User: What is the target?

Model: It is a winged helix DNA-binding domain-containing protein from Burkholderiaceae, possibly just one domain of it. The binder is a nanobody.

User: These are the starting sequences, each numbered sequentially rather than by an antibody scheme.

Target: MEQGPSFPKLDDIERKLLNSIAEASLDGKPFLISDVIFANSIGSPATLSRRLTNLVNKELIVYSSDGDNRKKFLELTPKSKKYFAKLDELINAASAKKTR

Nanobody: QVQLQESGGGLVQPGGSLRLSCAASGSTASVIFNGWYRQAPGKQRELVAAIILERITLYADSVKGRFTISRDNAKNTVYLQMNSLKPEDTAVYYCTAFYDDNEHEYWGQGTQVTVSS

Where is the site?

Model: It is mostly helical. The target offers a hydrophobic patch at Ile33, Ile37 and Phe38, then a stretch from Pro45 to Val56 that includes the positively charged Arg50 and Arg51. Tyr63 and Lys72 contribute from strands. All structures and binding effects here are computed, not measured.

User: In which direction does Tyr59Ala, in the binder's CDR2, push predicted binding?

Model: Upward, making this variant the running best. Tyrosine and alanine both only graze the target's Phe38, so the aromatic ring seems dispensable, though the contacts don't explain the gain.

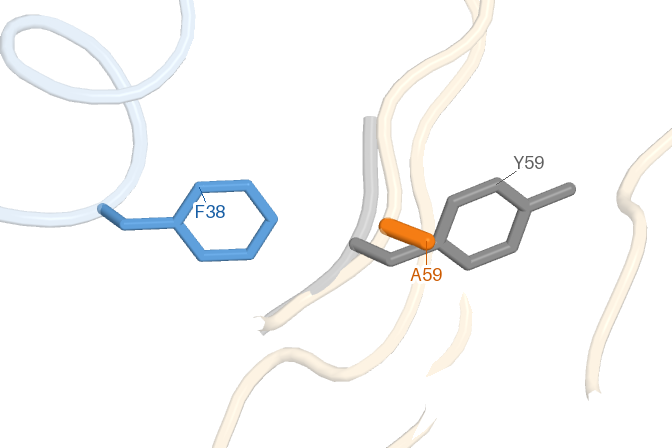
Tyr59Ala is shown beside the target's Phe38, with the old side chain gray, the new one orange and target residues blue. Only one of the repeated predictions is pictured each time, with dashes for its possible hydrogen bonds; the text follows the consensus of the predictions, so the two can differ.

User: In what direction, if any, would Leu58Lys in CDR2 move binding?

Model: Sharply downward, by prediction, so it is dropped. Leucine rests against the target's Ile33, Ile37 and Phe38, whereas the lysine variant has no reliable modelled pose. Burying a charge against that hydrophobic patch is probably costly.

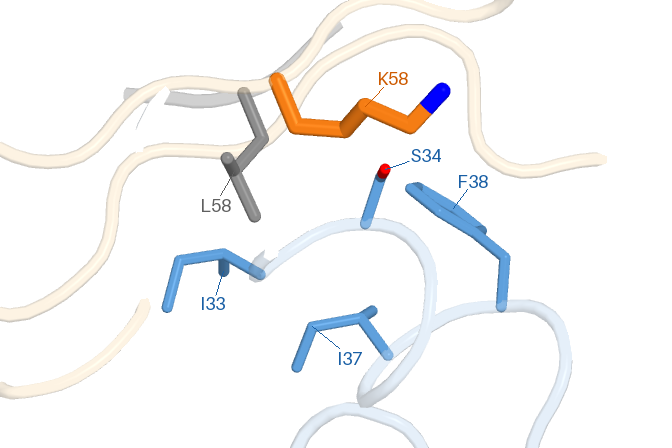
Leu58Lys is shown with the target's Ile33, Ser34, Ile37 and Phe38.

User: What is the net effect of altering the running best with Ile32Val in CDR1 and Ile56Val in CDR2?

Model: A predicted gain, and both carry forward. Ile32 lies against the target's Ser49 and Arg50; Val32 keeps the Arg50 contact and makes a backbone hydrogen bond to Ser49. Position 56 still meets the target's Tyr63, and the binder's Leu53 now reaches the target's Leu52. Slightly smaller side chains may allow closer seating, but neither mutation can take the credit alone.

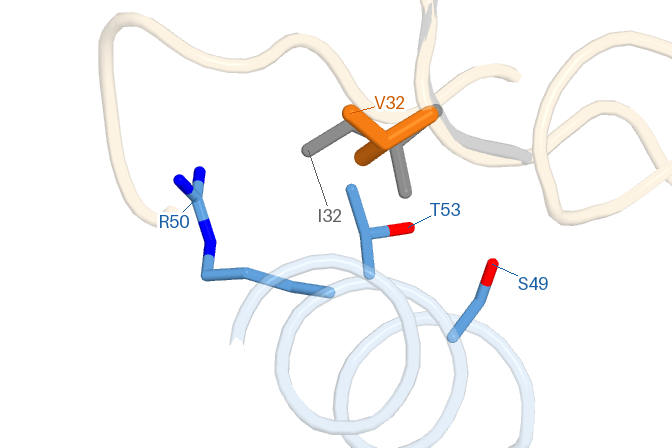
Ile32Val is shown with the target's Ser49, Arg50 and Thr53.

User: Do Leu53Gly and Arg55Phe, both in CDR2, disrupt association with the target?

Model: Yes, predicted association weakens, and neither is kept. Leu53 contacts the target's Leu52 and Thr53, while glycine only brushes Thr53. The binder's Val32 also loses its hydrogen bond. Position 55 makes no lasting contact either way, so the missing leucine is the likelier cause.

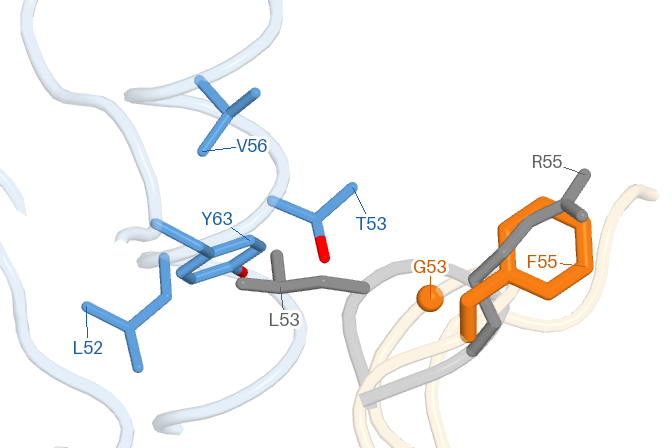
Leu53Gly and Arg55Phe are shown with the target's Leu52, Thr53, Val56 and Tyr63.

User: Assume Ile52Asn were introduced in CDR2. Is binding predicted to drop?

Model: Yes, steeply, so isoleucine stays. It sits against the target's Ile37 and Ser49, and with asparagine no dependable pose emerges. A polar amide likely gives up water here without finding enough hydrogen-bond partners in return.

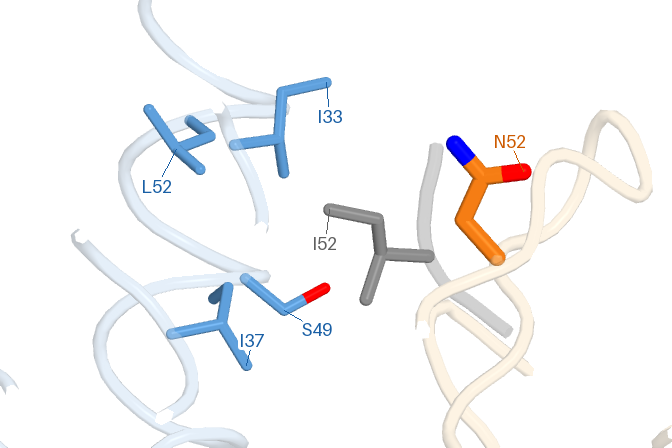
Ile52Asn, overlaid on the earlier design's pose, is shown with the target's Ile33, Ile37, Ser49 and Leu52.

User: Will the target be bound less tightly after Ile52Phe and Ala59Ser in CDR2?

Model: Yes, much less tightly in the prediction, and both are discarded. Phenylalanine keeps the target's Ser49 and trades Ile37 for Ile33, Leu52 and Tyr63, while serine still skims Phe38. The binder's Leu58 gains the target's Lys72, but Val32 loses its hydrogen bond and Leu53 its contact with the target's Leu52. The ring may wedge its neighbours out of place, though serine could contribute.

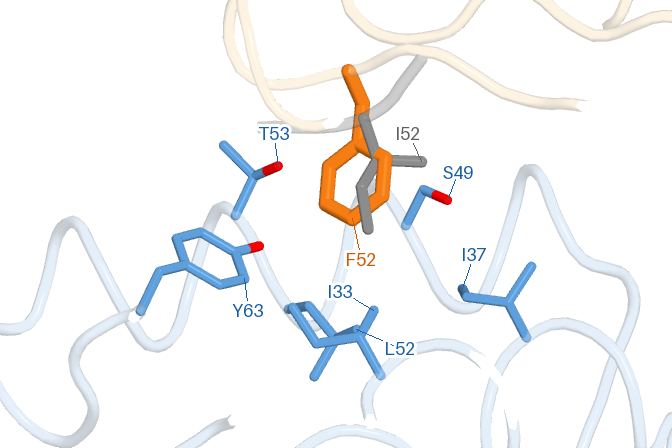
Ile52Phe is shown with the target's Ile33, Ile37, Ser49, Leu52, Thr53 and Tyr63.

User: Which way do Phe33Leu in CDR1 and Ala59Ile in CDR2 push predicted binding?

Model: Far downward, so the running best stands. Phe33 covers the target's Pro45, Ala46 and Ser49, whereas Ala59 is peripheral. The variant has no trustworthy pose. Leucine may be a poor substitute for a flat ring against proline, but the mutations aren't separated.

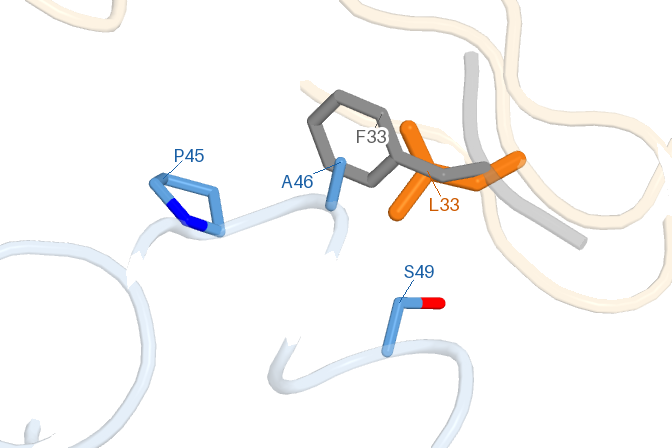
Phe33Leu, overlaid on the earlier design's pose, is shown with the target's Pro45, Ala46 and Ser49.

User: Would Tyr99Leu in CDR3 move binding in either direction?

Model: No, predicted binding stays about level, and tyrosine is retained. Both residues hydrogen-bond to the target's Arg50 through the backbone, which plausibly makes the ring unnecessary.

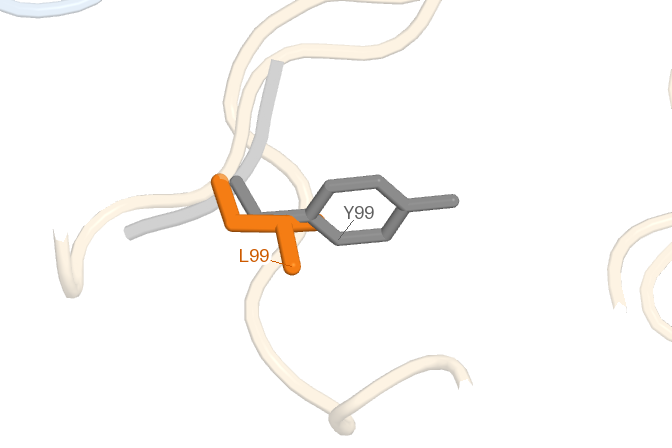
Tyr99Leu is shown with no target residue near enough to draw.

User: What is the net effect of Phe33Gln in CDR1 with Glu103Asp in CDR3?

Model: A large predicted loss, and neither is adopted. Phe33 had covered the target's Pro45, Ala46 and Ser49, and Glu103 had formed salt bridges with its Arg50 and Arg51; now the pose is uncertain. Glutamine replaces a hydrophobic ring, and aspartate keeps the charge but shortens its reach. Either could be responsible.

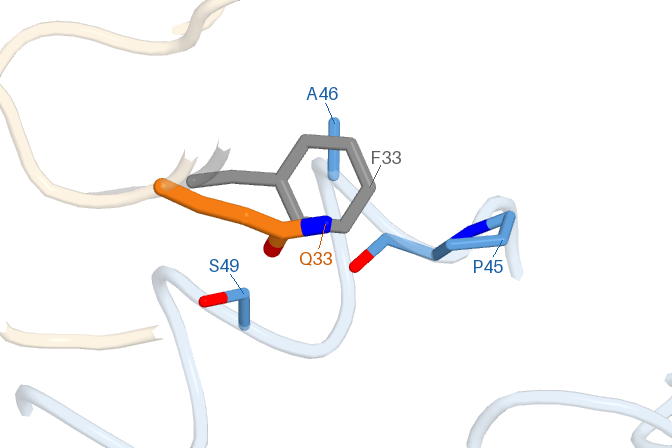
Phe33Gln, overlaid on the earlier design's pose, is shown with the target's Pro45, Ala46 and Ser49.

User: Does Thr57Asp in CDR2 disrupt association?

Model: No, predicted association is essentially unaffected, so threonine remains. The backbone hydrogen bond to the target's Lys72 persists, and the side-chain one becomes a salt bridge. The binder's Val32 and Ile52 also pick up the target's Thr53 and Ile33, respectively. The charge pair may merely repay the cost of displacing water.

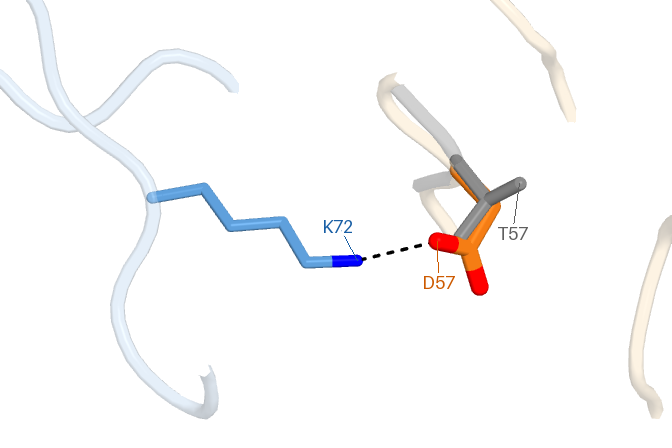
Thr57Asp is shown with the target's Lys72.

User: Suppose Leu58Met in CDR2 and Asp100Leu in CDR3 were introduced. Is binding predicted to drop?

Model: Yes, a long way, and both are left behind. Leu58's contact with the target's hydrophobic patch and Asp100's backbone bond to its Arg50 give way to an unreliable pose. Flexible methionine may fit worse than branched leucine, or losing an acid near arginine may hurt; this pair can't distinguish them.

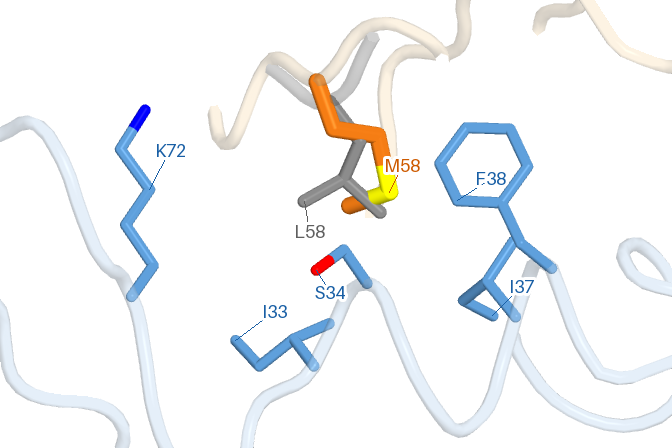
Leu58Met is shown with the target's Ile33, Ser34, Ile37, Phe38 and Lys72.

User: Will the target be bound less tightly after Thr57Ala in CDR2?

Model: No, about equally tightly by prediction, and the running best is unchanged. Alanine loses the side-chain hydrogen bond to the target's Lys72 but keeps the backbone one, while the binder's Ile52 gains the target's Ile33. With aspartate also neutral, this side chain seems to matter little.

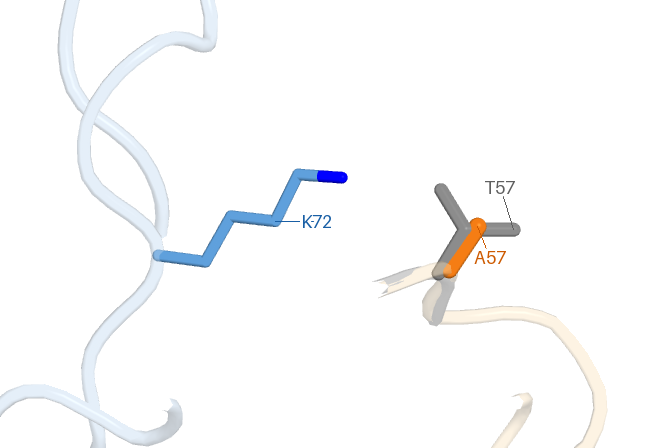
Thr57Ala is shown with the target's Lys72.

User: In which direction do Val56Trp in CDR2 and Tyr99Val in CDR3 push predicted binding?

Model: Strongly downward, so neither is kept. Tryptophan adds the target's Lys72 to the Tyr63 contact, but Val99 loses the backbone bond to Arg50. The binder's Val32 loses its hold on the target's Ser49 and Arg50, and Thr57 loses a hydrogen bond to Lys72. In exchange, the binder's Ile52 reaches the target's Ile33 and Asp100 forms a salt bridge with Arg50. Tryptophan's bulk may shift the binder, or valine's branching near the backbone may reshape CDR3.

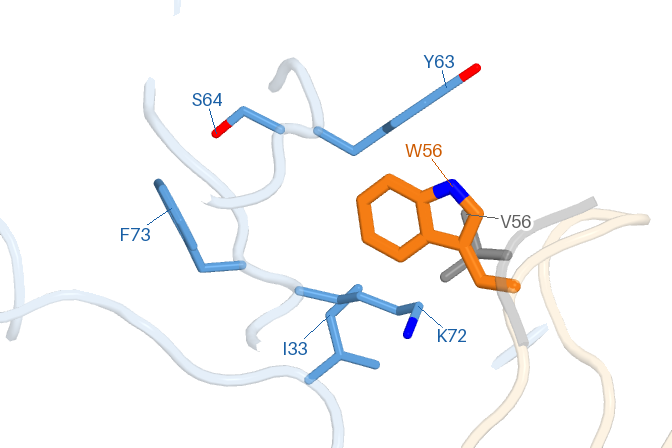
Val56Trp is shown with the target's Ile33, Tyr63, Ser64, Lys72 and Phe73.

User: In what direction, if any, would Asp100Gln in CDR3 move binding?

Model: Neither; it is predicted to stay roughly put, and aspartate remains. The backbone bond to the target's Arg50 survives, although the binder's Val32 loses its hydrogen bond and Glu103 its salt bridge to the target's Arg51. Negative charge at position 100 therefore looks optional.

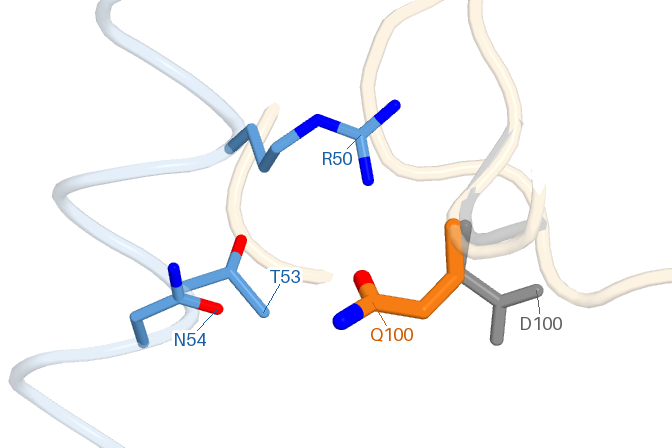
Asp100Gln is shown with the target's Arg50, Thr53 and Asn54.

User: What is the net effect of Phe33Leu in CDR1 with Leu53Phe in CDR2?

Model: A heavy predicted loss, and both are dropped. The original residues meet the target's Pro45, Ala46, Ser49, Leu52 and Thr53, but the variant has no credible pose. Every replacement of Phe33 fares badly, suggesting its ring matters, although each comes with another mutation. A ring at position 53 might also crowd the helix.

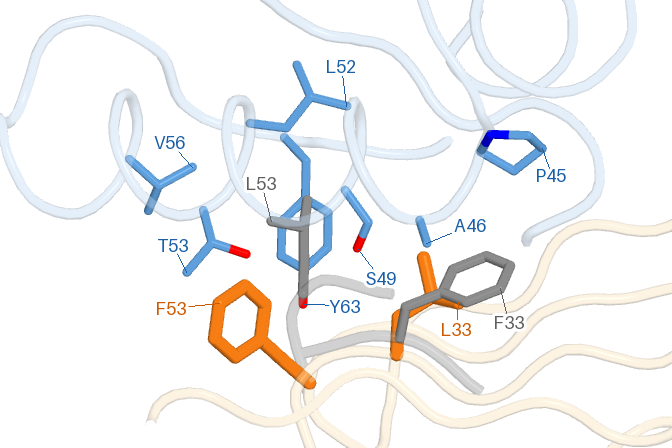
Leu53Phe and Phe33Leu, overlaid on the earlier design's pose, are shown with the target's Pro45, Ala46, Ser49, Leu52, Thr53, Val56 and Tyr63.

User: Do Val32Ile in CDR1 and Ala59Tyr in CDR2 disrupt association?

Model: Yes, predicted association falls, so valine and alanine stay. Both mutations restore starting residues. Ile32 still touches the target's Arg50 but lacks the backbone bond to Ser49, and Tyr59 again only grazes Phe38. Since Tyr59Ala helps alone, reversing it may explain some or all of the loss.

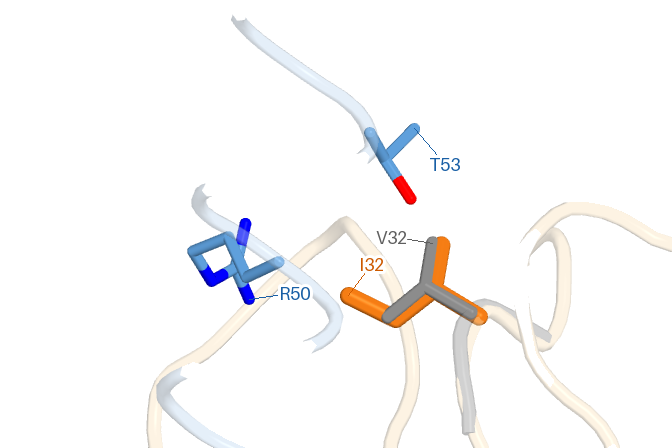
Val32Ile is shown with the target's Arg50 and Thr53.

User: Assume Ile52Val in CDR2 and Phe98Met in CDR3 were introduced. Is binding predicted to drop?

Model: No, it is predicted to rise, and this becomes the running best. Valine keeps isoleucine's contacts with the target's Ile37 and Ser49. Methionine keeps phenylalanine's contact with Ala46 but gives up Arg50, and the binder's Thr57 loses its hydrogen bonds to the target's Lys72. Those losses don't explain a gain; either slimmer side chain might ease crowding.

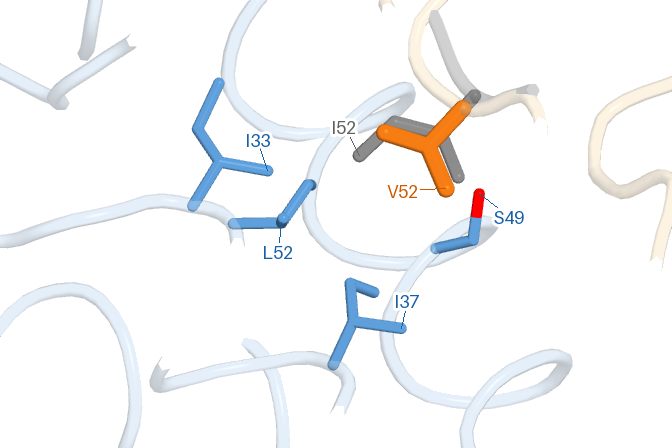
Ile52Val is shown with the target's Ile33, Ile37, Ser49 and Leu52.

User: Will the target be bound less tightly after Glu105His in CDR3?

Model: No, predicted binding is about the same, and glutamate stays. Contact with the target's Ala46 is exchanged for a hydrogen bond to its loop residue Ser44, apparently an even trade.

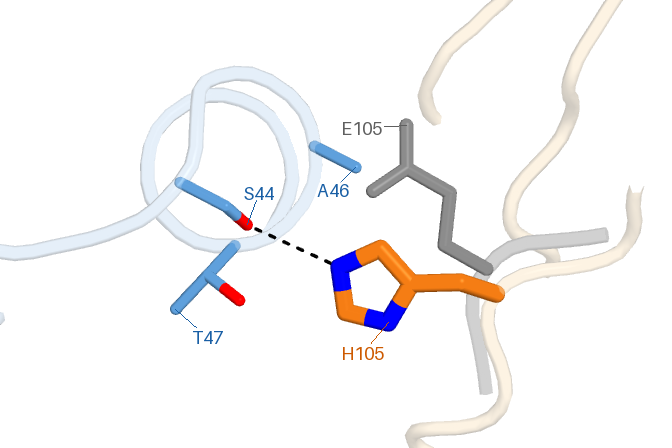
Glu105His is shown with the target's Ser44, Ala46 and Thr47.

User: Which design is best overall?

Model: The one carrying Ile32Val, Ile52Val, Ile56Val, Tyr59Ala and Phe98Met. It is predicted to bind far better than the start, with a confidently modelled interface.

Final nanobody: QVQLQESGGGLVQPGGSLRLSCAASGSTASVVFNGWYRQAPGKQRELVAAIVLERVTLAADSVKGRFTISRDNAKNTVYLQMNSLKPEDTAVYYCTAMYDDNEHEYWGQGTQVTVSS

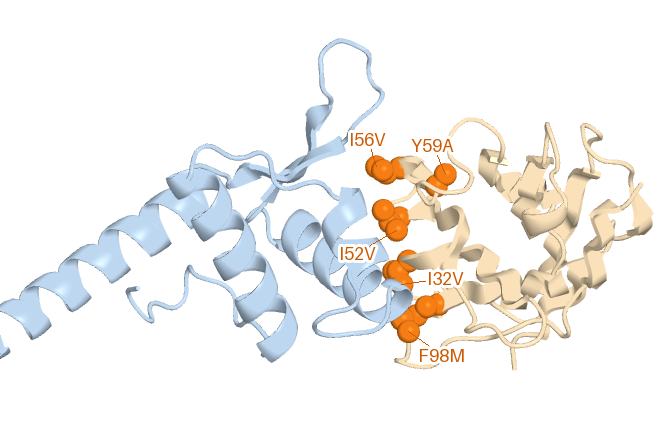
The final complex shows the target in pale blue and the binder in pale orange, with side chains that differ from the start as orange spheres.

User: What does this target want from a binder?

Model: The predictions favor closely fitting hydrophobic side chains. The binder's Leu58 covers the target's Ile33, Ile37 and Phe38, with framework residues Leu47 and Ala60 also meeting Phe38. Aromatic Phe33 belongs over the target's Pro45, Ala46 and Ser49, and Leu53 against its Leu52 and Thr53. The best design has compact valines at binder positions 32, 52 and 56, alanine at 59 and methionine at 98, though only alanine's benefit is isolated.

The target's Arg50 is met by backbone hydrogen bonds from binder positions 99, 100 and 102, while Glu103 supplies a long acidic side chain for both Arg50 and Arg51. Binder positions 57, 99, 100 and 105 tolerate some substitution without predicted gain.

The predictions argue most directly against lysine at binder position 58 and asparagine at 52. From paired mutations, they also caution against bulky rings at 52 or 56, glycine or phenylalanine at 53, and replacing Phe33.